Designing a minibinder against the UPF0102 protein COX53_01885

The target is the bacterial UPF0102 protein COX53_01885.

Target sequence: MACNFDVGKVGEGIAKNYLESKGYIVLEERFRSKRWGELDLICGKEGVLIFVEVKTRVSASFGNPALAVGYYKQKALRRAALYYCKTHPNCSESLRMDVIAIVLDNDGKTACEIKHYKNAF

Starting binder: HVPLGPVPKTLKEFKELVKAQDAHADVMIEIYPKMEANGGKLTEEDAIRLGKQKAEKVARINEVKRKIIKEYKERQ

Structure prediction before any mutation:
Amino acid sequence: MACNFDVGKVGEGIAKNYLESKGYIVLEERFRSKRWGELDLICGKEGVLIFVEVKTRVSASFGNPALAVGYYKQKALRRAALYYCKTHPNCSESLRMDVIAIVLDNDGKTACEIKHYKNAF
Amino acid sequence: HVPLGPVPKTLKEFKELVKAQDAHADVMIEIYPKMEANGGKLTEEDAIRLGKQKAEKVARINEVKRKIIKEYKERQ
Repeated sequence: MACNFDVGKVGEGIAKNYLESKGYIVLEERFRSKRWGELDLICGKEGVLIFVEVKTRVSASFGNPALAVGYYKQKALRRAALYYCKTHPNCSESLRMDVIAIVLDNDGKTACEIKHYKNAF
Repeated sequence: HVPLGPVPKTLKEFKELVKAQDAHADVMIEIYPKMEANGGKLTEEDAIRLGKQKAEKVARINEVKRKIIKEYKERQ
């Protein structure tokens, strides 16, 4: 049964709560970079500025390794991060790109798996 | 000490790493459509040429990462 609600938005909310529980400070959500697309979450922790791409799937039974970030997307996200720094000159100069992979239960709301890949690309 | 590997500590280091990663990504972006067009694999000629290019870009990424690690240790 297909649901019209945004699975990506649900996943981003779960990722935000997860990161906050680990001591991250969420600075921005869905930041637009004009040319390079949208950064899902921008966080700070221990003097590092961390850009998080959230990959969300329903049910791991579909065996989808596409929770990896493709090379085109990696290029875009790195450029978006540089754009953020250019437009926020007081931010940390130590930058990191992370991925959070979330598998939702069939209800599309409950995380059955959360994996945080630090310095993923 | 951060156990997360070579996190760039400056914007200059981040930009240098991005340049190396982009060069690798450009090779991979060429590989992908060529594989798709040829039944999921490269021709022998493309495999040799693009494989060499890929290896060169990976080596450059690793060189940049080693430099970042060295400078991080020197700042400690």

Every structure here is computed, and every statement about binding is a prediction from a modeled interface, not a measurement.

1. What does K9→M/V18→S/A25→N do to the starting binder? Predicted binding is stronger, and this candidate becomes the parent, the design on which further swaps are made. In the binder's leading loop, K9 only grazes the target, whereas M9 makes a backbone hydrogen bond with target L95. On helix 1, N25 keeps alanine's packing against target Y71 and K75 and adds a hydrogen bond to target Q74, while S18 gives up most of valine's contact with target R78. The new bonds may explain the gain, though no swap is tested alone.

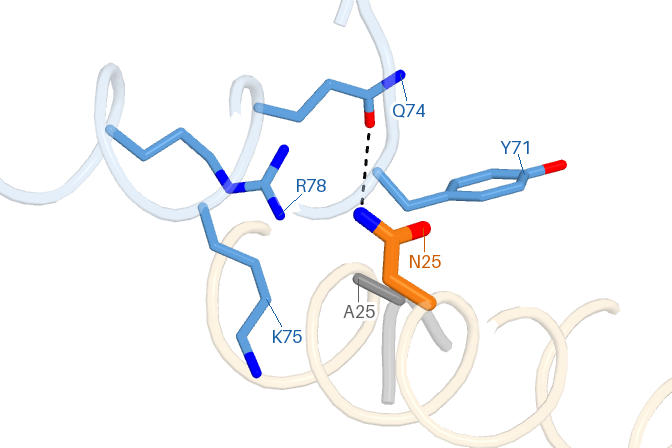
A25→N beside target Y71, Q74, K75 and R78, with the old side chain gray, the new one orange and target residues blue. Only one of the repeated predictions is pictured each time, with dashes for its possible hydrogen bonds; the text follows the consensus of the predictions, so the two can differ.

2. How does G5→Y/N25→V/M28→I fare? Computed binding goes down sharply. Loop residue 5 keeps its backbone bond to target N119, and I28 on helix 1 rests on target Y71 as methionine does. V25, lacking a polar group, loses the bond to target Q74 along with the packing on target K75, which makes it the likeliest cause.

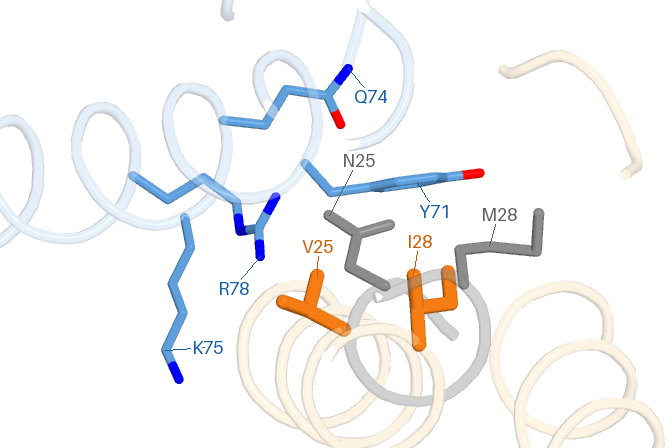
N25→V/M28→I with target Y71, Q74, K75 and R78.

3. What follows from S18→I/N25→S/D26→H, all on helix 1? The swaps are predicted to destabilize the complex greatly. They remove the amide that bonds to target Q74 and the acid that pairs with target K75. The candidate cannot be placed reliably on the target, so its own contacts are unknown.

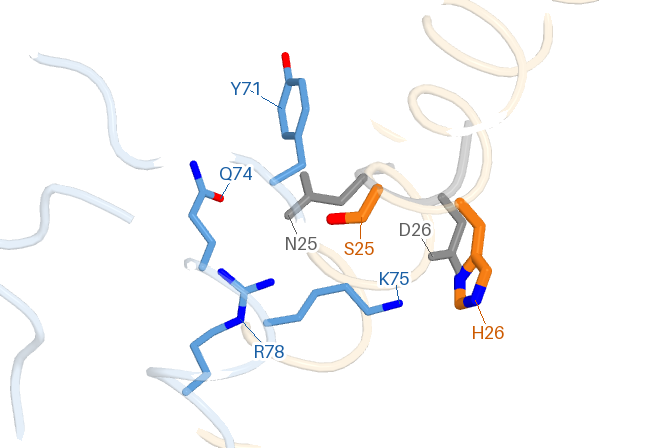
N25→S/D26→H laid onto the parent's pose, near target Y71, Q74, K75 and R78.

4. What about Q21→E/N25→H/I29→V on the same helix? Predicted binding is about the same, and the parent stays. E21 and V29 largely withdraw from target R78 and the target's Y71/Y72 pair, respectively, and binder D26 loses its salt bridge. H25 hydrogen-bonds to target Y72 instead of Q74, which may offset those losses.

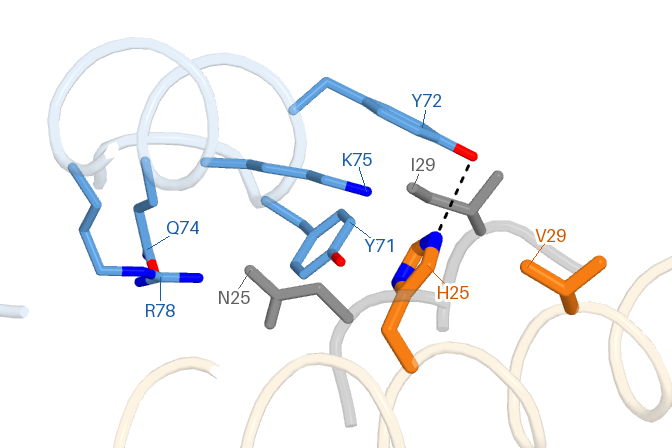
N25→H/I29→V among target Y71, Y72, Q74, K75 and R78.

5. How does the loop respond to V7→D/M9→I? Predicted binding is weaker. Both positions keep their backbone bonds, to target N119 and L95 respectively, and contacts are even gained elsewhere. The contacts do not explain the decline.

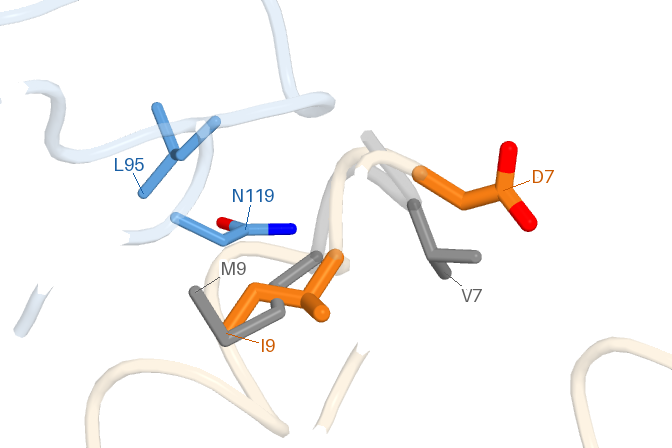
V7→D/M9→I beside target L95 and N119.

6. What is the effect of G5→A/F14→Y/N25→G? Computed binding falls steeply. On helix 1, Y14 meets the same target residues as phenylalanine (R78, A81, L82, L95 and M97), though its hydroxyl may suit this mostly nonpolar pocket poorly. G25 has no side chain to reach target Q74, and binder positions 5 and 7 lose their backbone bonds to target N119. Any of these could contribute.

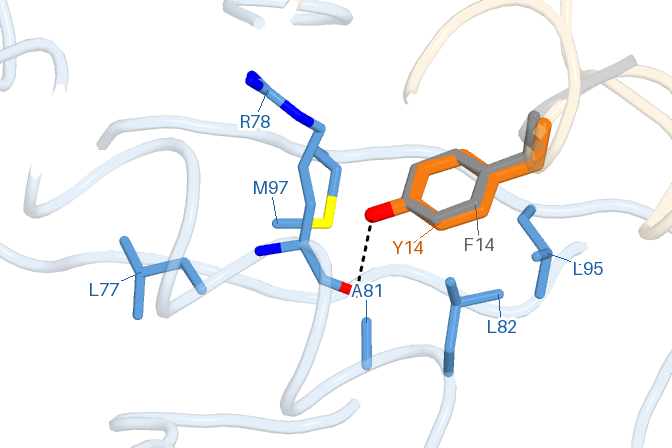
F14→Y among target L77, R78, A81, L82, L95 and M97.

7. Where does D26→Y/I29→M lead? Computed binding holds roughly level, so the parent is kept. Y26 replaces the salt bridge to target K75 with a hydrogen bond, and M29 covers target Y71 and Y72 as isoleucine does. This stretch of helix 1 seems tolerant.

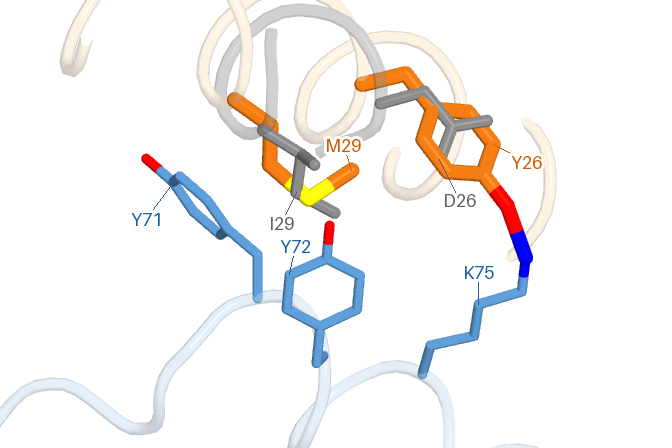
D26→Y/I29→M with target Y71, Y72 and K75.

8. What happens with P8→Y/F14→W/N25→F? The complex is predicted to be far less stable, and no dependable pose emerges. In the parent, P8 lies against target V48 and S94, F14 occupies the pocket, and N25 bonds to target Q74. Larger aromatic rings may not fit at one or more of these sites.

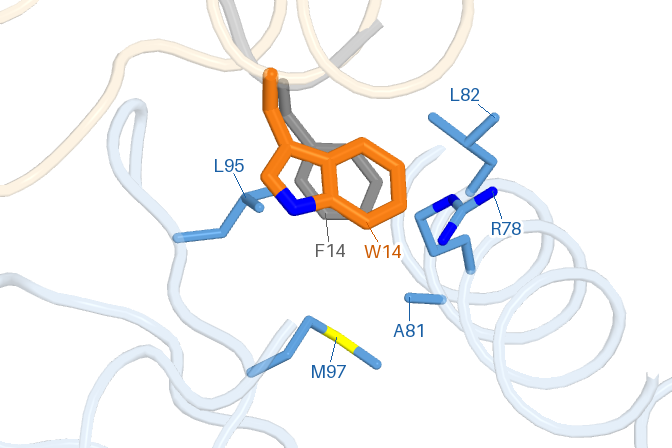
F14→W with target R78, A81, L82, L95 and M97.

9. How does V7→A/P8→A/S18→Q compare with the parent? Predicted binding is much weaker. A7 keeps the backbone bond to target N119, A8 retains target V48 but loses S94, and Q18 gains packing on target R78. These shifts hardly account for so large a drop; one possibility is that proline's rigid ring holds the loop in shape.

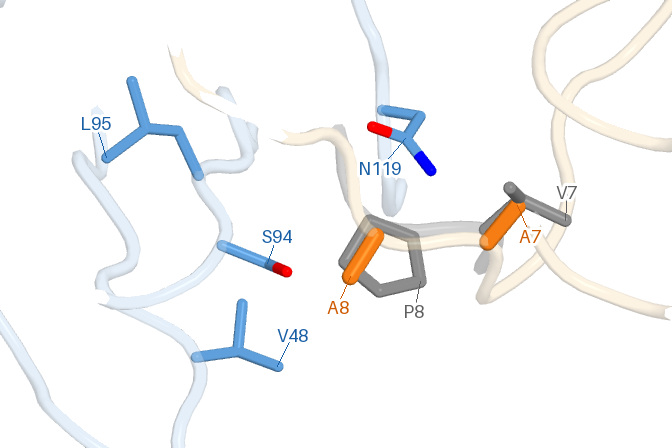
V7→A/P8→A near target V48, S94, L95 and N119.

10. What does P8→L/M9→A/D26→Y bring? It is predicted to destabilize the complex severely, leaving the binder's placement uncertain. D26→Y is tolerated in candidate 7, so suspicion falls on the loop swaps, where the parent meets target V48, S94 and L95. Losing the proline is again a plausible cause.

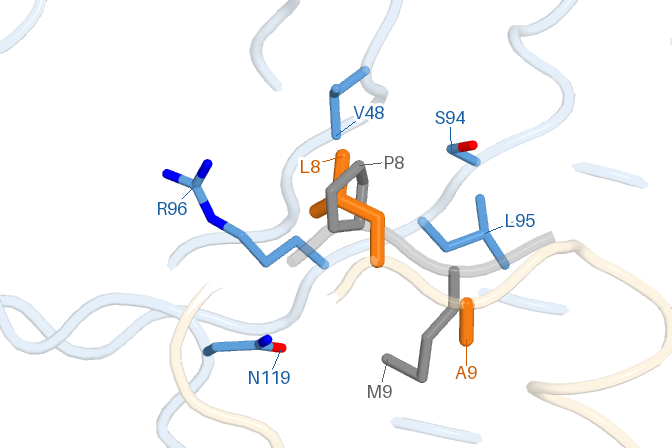
P8→L/M9→A near target V48, S94, L95, R96 and N119.

11. How does P6→G/V7→I/L50→F fare? Computed binding goes up, making this the new parent. In the loop, G6 only brushes target R96, K118 and N119, like the proline it replaces, and I7 keeps the backbone bond to target N119. Position 50, on helix 2, has no lasting target contact with either side chain. Binder N25 gains a hydrogen bond to the backbone of target Y71, so the benefit may be indirect.

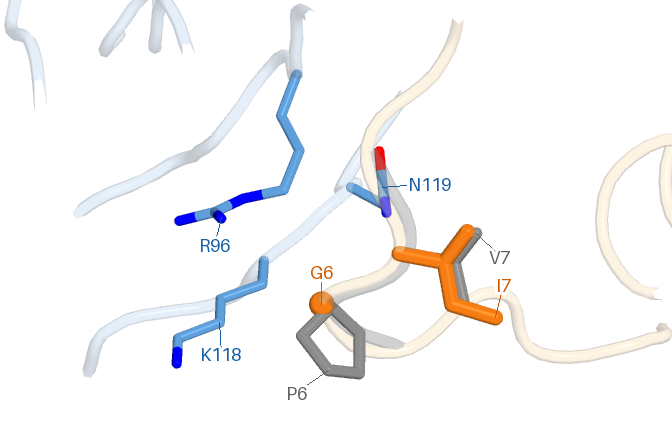
P6→G/V7→I beside target R96, K118 and N119.

12. What comes of L11→I/D22→E/D26→E on helix 1? Predicted binding hardly moves, and the parent stands. I11 sits more loosely on target C85 and L95. E22 keeps the salt bridge to target R79 but not R78, and E26 loses the one to target K75. Neither lost bridge seems essential, perhaps because water competes for surface charges.

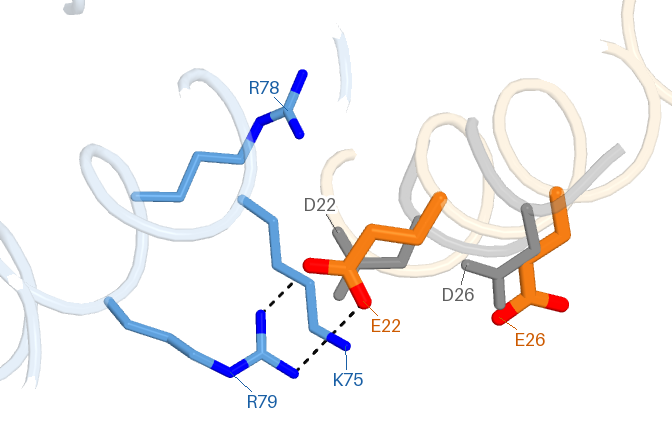
D22→E/D26→E facing target K75, R78 and R79.

13. What about S18→E/Q21→Y/N25→D? These swaps are predicted to destabilize the complex. E18 gains a salt bridge to target R79, and Y21 lies on target R78 as glutamine does. D25 pairs with target R78 but loses the bonds to target Q74 and the Y71 backbone. Aspartate lacks asparagine's hydrogen-bond donor, which may matter more than the added charge pairs.

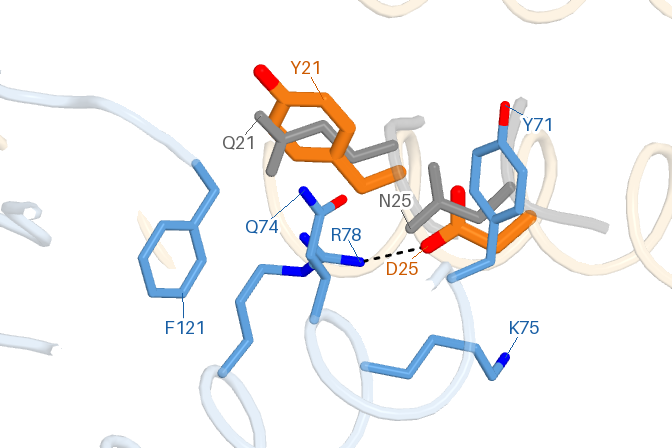
Q21→Y/N25→D with target Y71, Q74, K75, R78 and F121.

14. Where does M9→L/M28→H/I29→L lead? Computed binding is essentially unchanged, and the swaps are not kept. L9 preserves the bond to target L95, which uses only backbone atoms. H28 still meets target Y71, and L29 both target Y71 and Y72. Binder N25 loses its bond to the target Y71 backbone without evident cost.

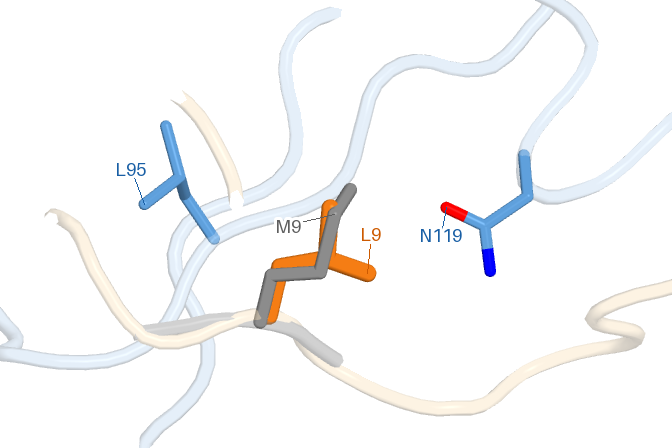
M9→L beside target L95 and N119.

15. What is the result of I7→T/T10→F/Q21→W? Predicted binding is far weaker, with no trustworthy pose to interpret. In the parent, I7 bonds to target N119, loop residue T10 skims target E93 and L95, and Q21 leans on target R78. Added bulk or a polar residue at 7 could be responsible.

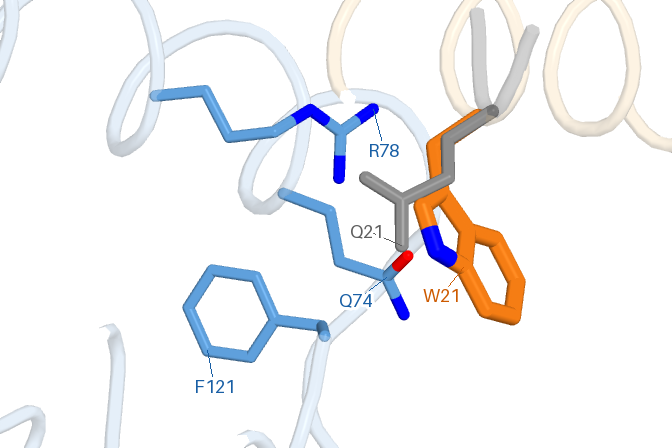
Q21→W laid onto the parent's pose, near target Q74, R78 and F121.

16. How does helix 1 take L11→Y/M28→L? Computed binding goes down. L28 maintains contact with target Y71, although binder N25 loses its bond to that residue's backbone. Y11 keeps target C85 but trades target L95 for L82, suggesting that the larger, more polar ring fits this patch less well than leucine.

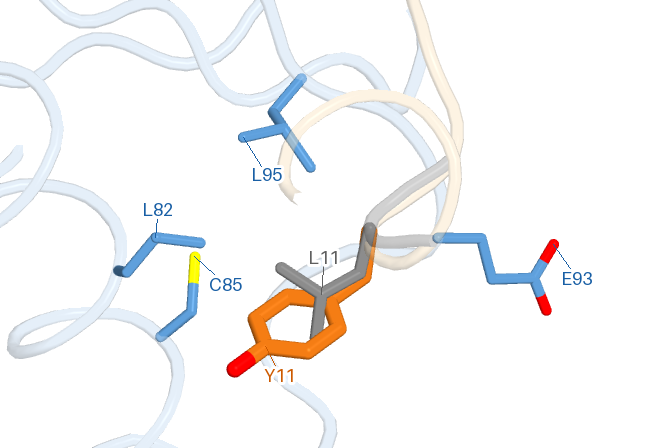
L11→Y among target L82, C85, E93 and L95.

17. What does L11→M/N25→D/D26→A do? Predicted binding weakens. M11 keeps leucine's contacts and adds target L82, while A26 drops a salt bridge that earlier candidates manage without. D25 again exchanges its hydrogen bonds for a salt bridge to target R78. That echo of candidate 13 points to the aspartate, without isolating it.

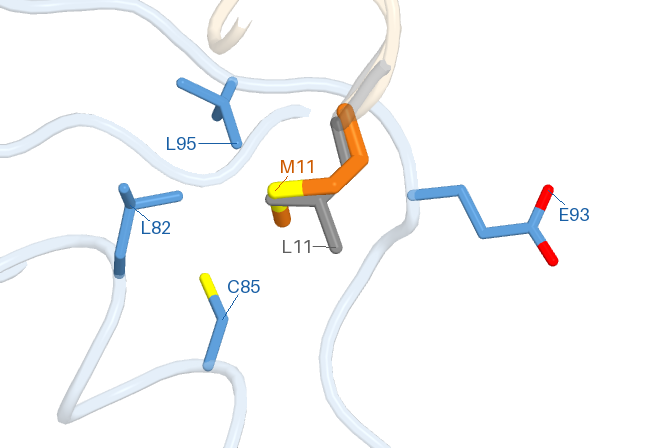
L11→M among target L82, C85, E93 and L95.

18. What follows from H24→F/G51→A? The pair is predicted to stabilize the complex and is carried forward. On helix 1, F24 only grazes target Y71, as histidine does, and position 51 on helix 2 makes no steady contact either way. The contacts offer no explanation, though alanine favors helices more than glycine and may steady the fold.

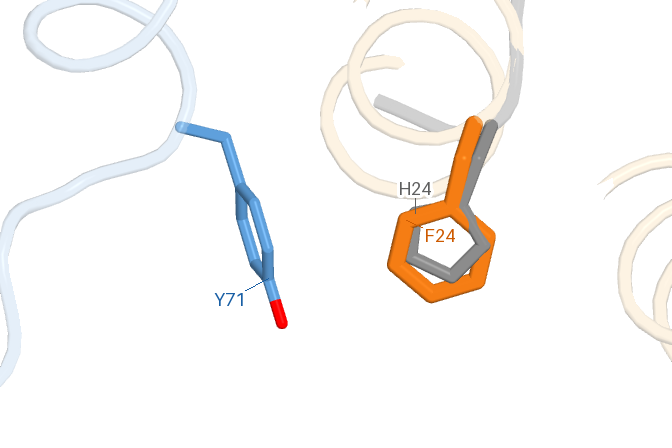
H24→F beside target Y71.

Candidate 18 is the best design overall, with predicted binding far stronger than at the start. It carries P6→G/V7→I/K9→M/V18→S/H24→F/A25→N/L50→F/G51→A.

Final binder: HVPLGGIPMTLKEFKELSKAQDAFNDVMIEIYPKMEANGGKLTEEDAIRFAKQKAEKVARINEVKRKIIKEYKERQ

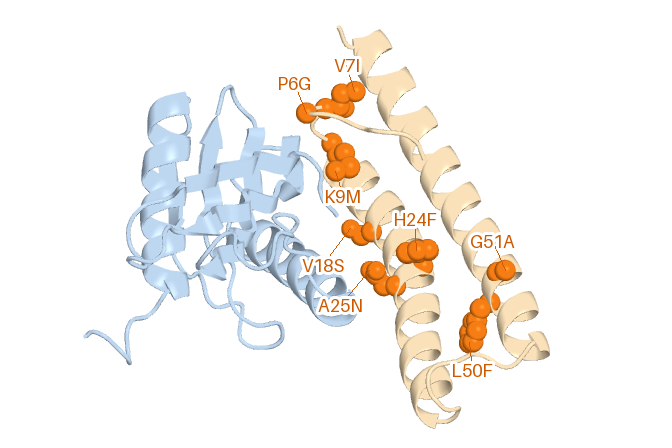
The whole final complex, with the target pale blue, the binder pale orange and side chains that differ from the start as orange spheres.

Against this target, the predictions favor a loop held by its backbone, followed by a helix held by its side chains. In the loop, binder G5 and I7 bond to target N119, M9 bonds to target L95, and P8 rests on target V48. On helix 1, nonpolar L11 and F14 cover the target patch formed by A81, L82, C85, L95 and M97. Binder position 25 appears to want a neutral hydrogen-bond donor with enough reach: asparagine bonds to target Q74 and, in the final design, R78, while histidine is tolerated in one candidate.

Binder D22 and D26 complement target K75, R78 and R79, although the bridge from D26 appears dispensable. Binder positions 28 and 29 accept several side chains against the target's tyrosines. The predictions disfavor candidates that replace P8 or F14, put a polar residue at 7 or tyrosine at 11, or make position 25 acidic, nonpolar or very small, though each lesson comes from combined swaps. Extra salt bridges are no guarantee of stronger predicted binding.